Tuning a minibinder against a Paenibacillus glutaredoxin domain

The target was a glutaredoxin domain-containing protein from Paenibacillus, possibly just one domain of it.

Target sequence: MKIITVYTMPNCVYCTRIKEWLMENQIKYKEVGSNEIVDTDLIDTIQGFPFTIVKEENGDEHTVLGFNIDMLQKLI

Starting binder, 93 residues: QDELERIIDEAEENGEDAEEVGERLAEAAEERVDNDPNFSDDYLERIMTRYSRYYNRQNGLGEDGEEDEAGGAIKMPAYFKLLKLRAKLKKKR

Co-folded model of the target and the binder:
Amino acid sequence: MKIITVYTMPNCVYCTRIKEWLMENQIKYKEVGSNEIVDTDLIDTIQGFPFTIVKEENGDEHTVLGFNIDMLQKLI
Amino acid sequence: QDELERIIDEAEENGEDAEEVGERLAEAAEERVDNDPNFSDDYLERIMTRYSRYYNRQNGLGEDGEEDEAGGAIKMPAYFKLLKLRAKLKKKR
């Protein structure tokens, strides 16, 4: 089972769009707001918002920057 | 009136460049993280929310049908400096 985590920030229209797409396609995901992040290594990894990490069952991780549906469809 | 609030108020009044405003906020906040026992992560979060709104308005983000070349992402550099400072404050609690 894939674990999909979407990192968001306040006042972020693209974050709203990606969440709407995921919900419309019945894709389960975890949302983590930027205000919930305390790990500075994670902050250094995030390239912008929304930032999506897809963790595969075998432990592989993939990242998607922004509202990039083409990339999300390849990974989900 | 608190300095961080004044920085944003002045930016809104004068139309100051959002990245410069963010750097001023980060500099002022960084000084207070270790030196002001009353400087809280909750307060800094409110400032960051105000800043993100100002940044987006100045850069025209969020309009329907408009997307940037990076697939529709917000890449607010000074915001990340503020995030690290807030994370530091949260760990001290």

The site combined hydrophobic target residues, including M9, Y14, V38, I43 and F49, with polar ones such as N11, R17, N35 and D44. The binder met it with helix 3, helix 4 and the long loop between them.

Each step made one or two swaps in the baseline, the best binder up to that point. All structures and binding outcomes here were computed predictions, not measurements.

1. M76Q replaced a loop methionine that rested against the target's M9. The change was predicted to be about neutral for binding, and the baseline stayed. Q76 only grazed M9, suggesting that close packing here mattered little.

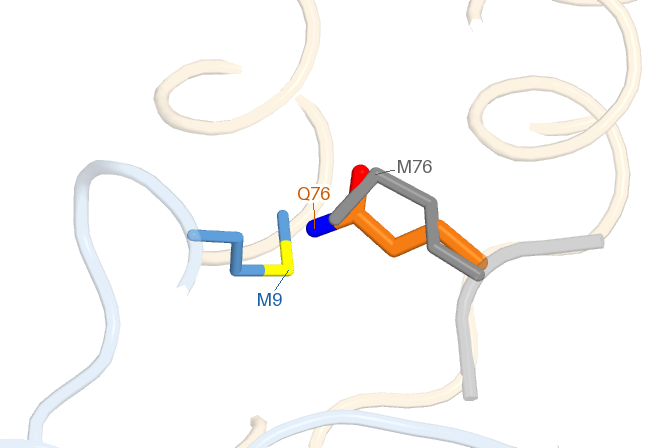
M76Q beside the target's M9, with the old side chain gray, the new one orange and target residues blue. Throughout, dashed lines are the polar contacts of just the one model drawn; the text counts only contacts that most of the models share.

2. E67Y replaced a loop glutamate salt-bridged to the target's R17, and K75S a lysine that brushed Q47, G48 and L65. The sequence containing both was predicted to bind more loosely and was dropped. S75 hydrogen-bonded to Q47's backbone, while Y67 only skimmed Y14. Losing the R17 contact may have hurt, but neither swap was tested alone.

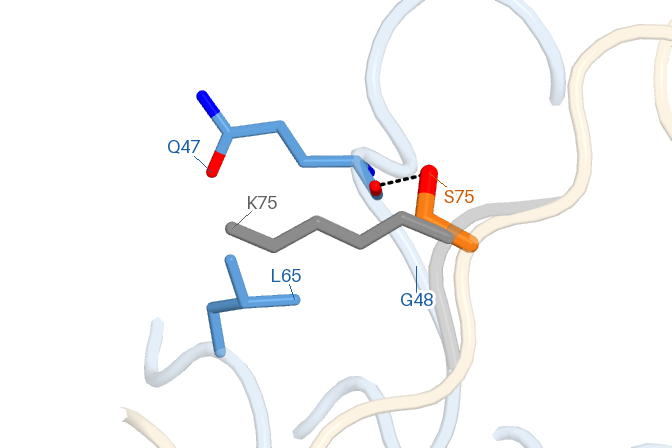
K75S with the target's Q47, G48 and L65.

3. A87E put a charge in helix 4, where alanine touched the target's V38. The prediction: likely a poorer binder than the baseline. E87 reached V38 and T40, but the binder's L83 lost F49 and its K90 lost V38. A long, charged side chain probably suited this partly hydrophobic patch badly.

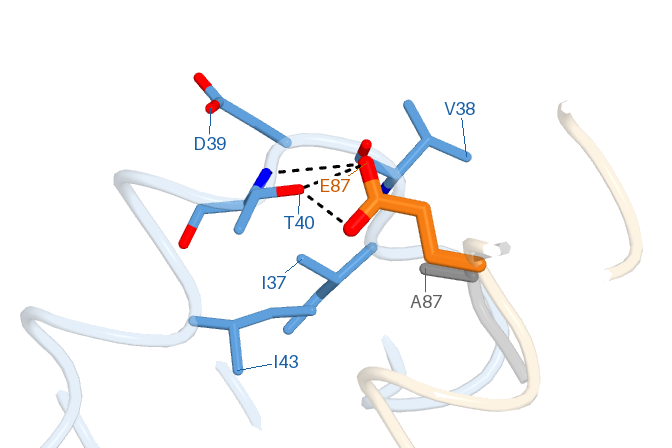
A87E among target residues including V38 and T40.

4. A70W enlarged a loop alanine with no lasting target contact. The change was modelled as roughly neutral and was not kept. Tryptophan found no stable partner either, so its ring apparently added nothing to the interface.

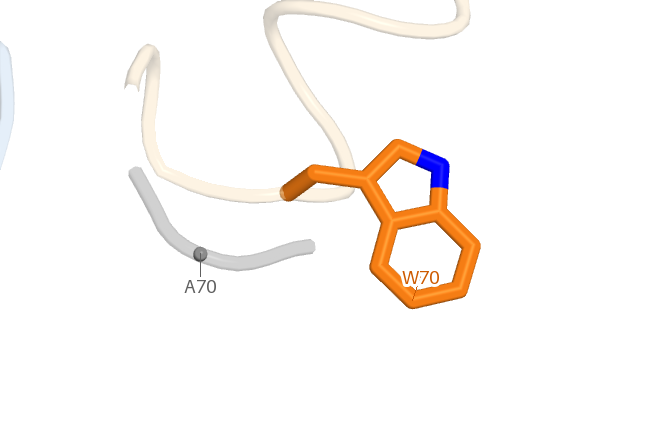
A70W, with no target residue near enough to draw.

5. S52D replaced a helix 3 serine hydrogen-bonded to the target's N11. This sequence was expected to bind more loosely and was set aside. D52 kept the bond and pressed against N11, but the binder's T49 lost its backbone hydrogen bond to that residue. The larger, charged group may have disturbed the fit around N11.

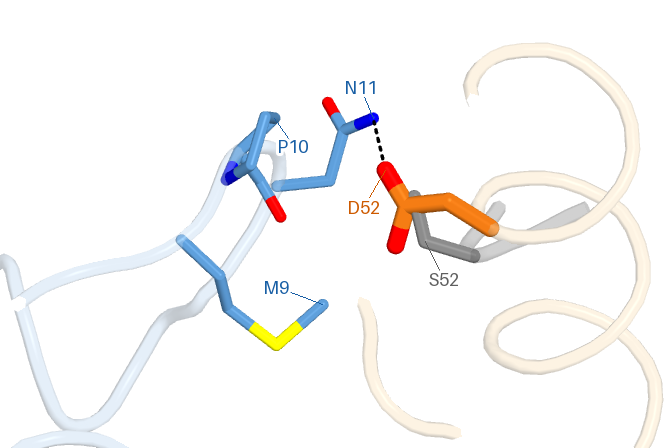
S52D with the target's M9, P10 and N11.

6. G71D changed a loop glycine paired backbone to backbone with the target's F67, and F80L a helix 4 ring lying against I46, G48 and F49. The prediction: likely a better binder, so this became the baseline. L80 nestled against I46, Q47 and F49, D71 only brushed L65, G66 and F67, and the binder's E69 gained a backbone hydrogen bond to Y14. Either leucine's fit or a shifted loop could have been responsible.

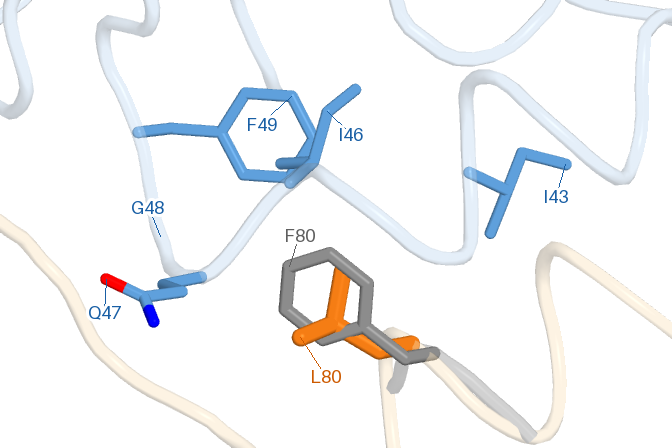
F80L among target residues including I46, Q47 and F49.

7. S52D returned at the serine bonded to the target's N11, joined by I74V, which shortened a loop isoleucine touching M9, C12 and Y14. The pair was predicted to hurt binding badly. V74 kept its backbone bond to F49 but packed only against M9. D52 still bonded to N11, while the binder's T49 again lost that bond and E45 lost its packing on N35. Since S52D alone had cost less on the earlier baseline, the smaller valine probably added to the damage.

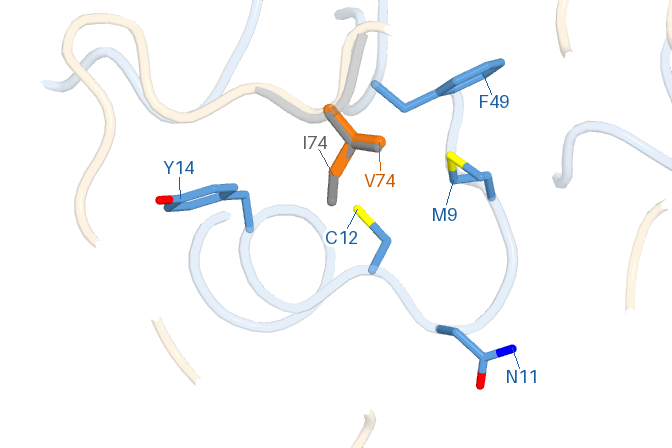
I74V among target residues including M9, C12, Y14 and F49.

8. E66D shortened a loop glutamate that grazed the target's V13, and R86L replaced a helix 4 arginine hydrogen-bonded to N35's backbone. Predicted tightness was about unchanged, and neither was kept. D66 had no steady partner, and L86 touched N35 without the bond, which therefore seemed dispensable.

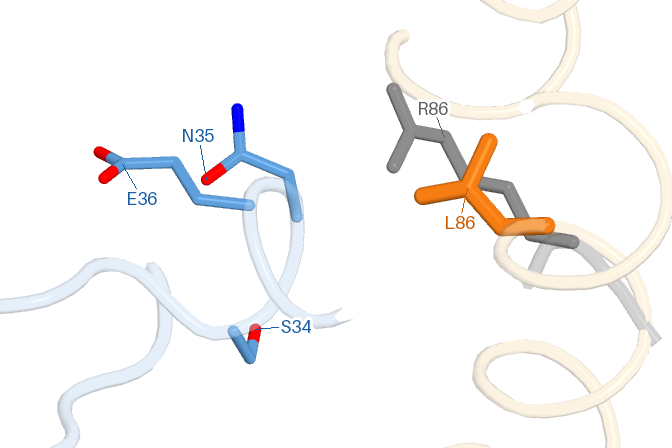
R86L with the target's S34, N35 and E36.

9. L83F enlarged a helix 4 leucine seated against the target's S34 and I43. The prediction: likely a far poorer binder than the baseline. F83 additionally reached I37, I46 and F49, but the binder's K84 lost its salt bridge to D44, M76 its packing on M9, and Y79 its packing on S34. The ring may have wedged its neighbors out of place.

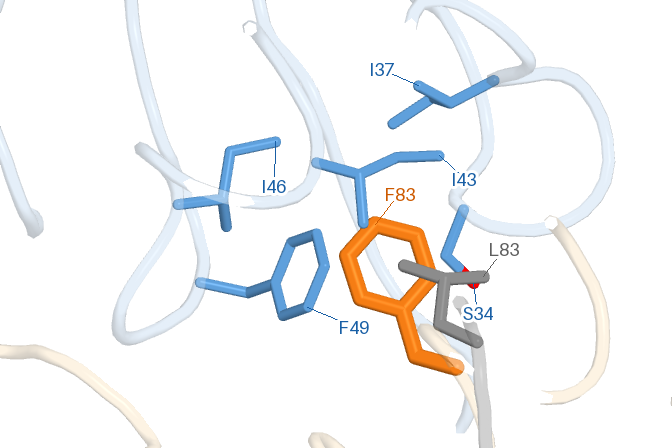
L83F with the target's S34, I37, I43, I46 and F49.

10. G65P and K75W replaced loop residues with only faint target contacts, the glycine to N11, V13 and Y14, and the lysine to Q47, G48 and L65. Together they were predicted to hurt binding severely. P65 made a backbone hydrogen bond to R17 and W75 leaned on Q47, while the binder's E69 lost its bond to Y14. Proline's rigidity or tryptophan's bulk may have strained the loop.

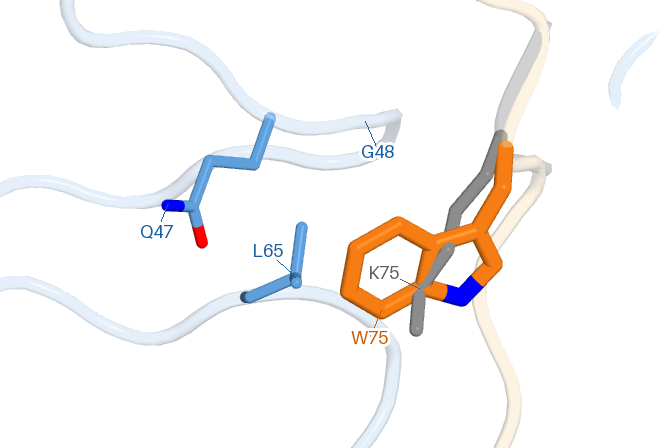
K75W with the target's Q47, G48 and L65.

11. N56M replaced a helix 3 asparagine hydrogen-bonded to the backbone of the target's N11. The sequence was modelled to bind about as tightly, leaving the baseline in place. M56 lay against M9 and N11, while the binder's E69 lost its Y14 bond and I74 lost C12. New packing perhaps offset these losses.

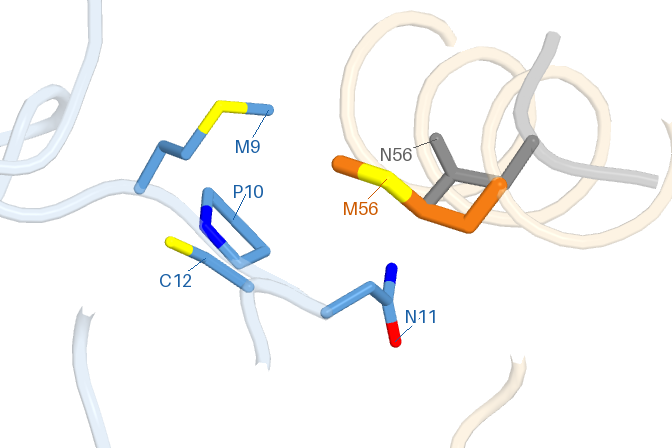
N56M with the target's M9, P10, N11 and C12.

12. G65A added a methyl group to the loop glycine that skimmed the target's N11, V13 and Y14. The prediction: likely a better binder, and it was carried forward. A65 packed against Y14 and made a backbone hydrogen bond to R17. The binder's E63 and E66 gained backbone bonds to R17 and Y14 respectively, and E67 settled onto Y14, though E69 lost its bond there. Alanine plausibly steadied the loop without constraining it as severely as proline would.

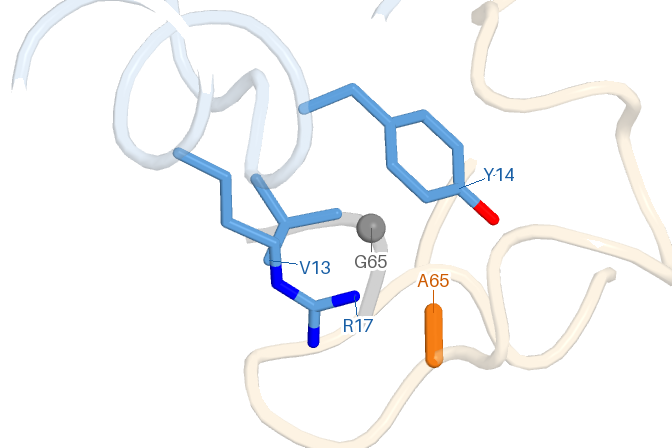
G65A, with the old binder laid onto the new pose, beside the target's V13, Y14 and R17.

13. M76N replaced the methionine on the target's M9, and A87V enlarged the alanine on V38. The pair was predicted to help binding and joined the baseline. N76 had no lasting contact, while V87 covered V38 and T40; the binder's R86 and K90 lost packing on N35 and V38. Compact, uncharged valine may have suited the patch where glutamate had not, though neither swap was isolated.

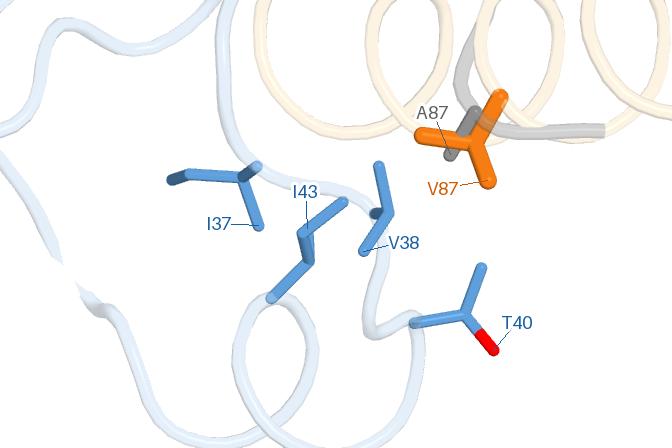
A87V with the target's I37, V38, T40 and I43.

14. L61A trimmed a loop leucine resting on the target's Y14, and D64N neutralized an aspartate that grazed R17. The sequence containing them was expected to bind more loosely and was dropped. Neither new residue held a contact, the binder's A65 left Y14, and both E63 and A65 lost their bonds to R17. The leucine, the negative charge or both probably helped position the loop.

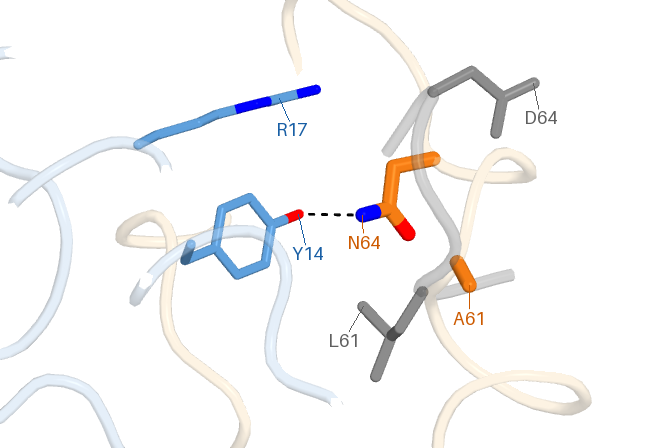
L61A and D64N with the target's Y14 and R17.

15. E45D shortened a helix 3 glutamate hydrogen-bonded to the target's N35, and E66Q neutralized a loop residue with a backbone bond to Y14. The prediction: likely on par with the baseline, which stayed. D45 scarcely reached N35, suggesting that bond was minor. Q66 kept its backbone bond, which needed no charge.

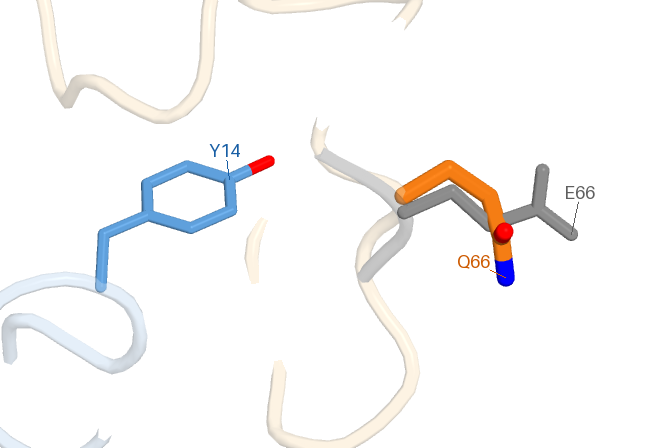
E66Q beside the target's Y14.

16. E67N replaced the glutamate that now lay against the target's Y14, R17 and F67 and salt-bridged R17. The change was computed to be about neutral and was not kept. N67 hydrogen-bonded to R17 and still touched F67, so a neutral partner for R17 may have sufficed. The binder's L61, A65 and A70 all lost packing on Y14, and the contacts did not explain why that cost so little.

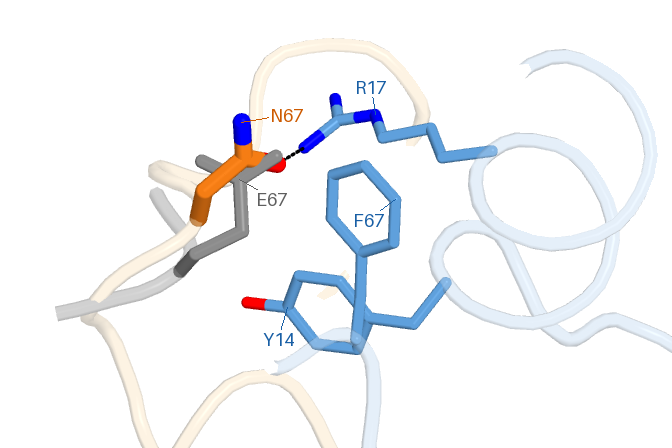
E67N with the target's Y14, R17 and F67.

The best design came from step 13 and carried G65A, G71D, M76N, F80L and A87V. It was predicted to bind far better than the start, with a confidently modelled interface.

Final binder: QDELERIIDEAEENGEDAEEVGERLAEAAEERVDNDPNFSDDYLERIMTRYSRYYNRQNGLGEDAEEDEADGAIKNPAYLKLLKLRVKLKKKR

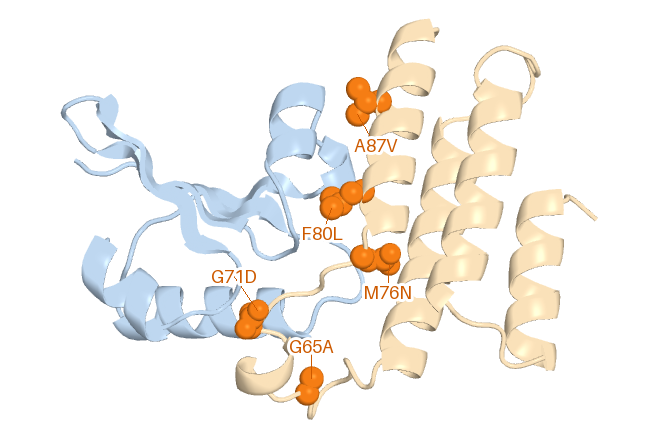
The final complex, with the target pale blue, the binder pale orange and side chains that differ from the start as orange spheres.

For this target, the predictions favored a loop fitted closely around Y14 and R17. In the binder, that meant alanine over glycine at 65, keeping L61 and D64, and a polar side chain at 67 able to bond to R17. Isoleucine at 74 spanned the target's M9, C12 and Y14, while the backbones of binder residues 72 and 74 paired with F67 and F49.

On helix 4, they favored medium-sized hydrophobic side chains: L80 against the target's I46 and F49, L83 against S34 and I43, and V87 against V38 and T40. The binder's Y79 and its K84 salt bridge to D44 also carried the interface, though neither was swapped. On helix 3, they preferred small, neutral S52 beside the target's N11.

The clearest things to avoid were phenylalanine at 83 and acidic residues at 52 or 87. Shortening I74, replacing K75 and putting proline at 65 were disfavored too, but were tried only in pairs. Extra contacts from a bigger side chain did not improve predicted binding when bulk appeared to displace its neighbors.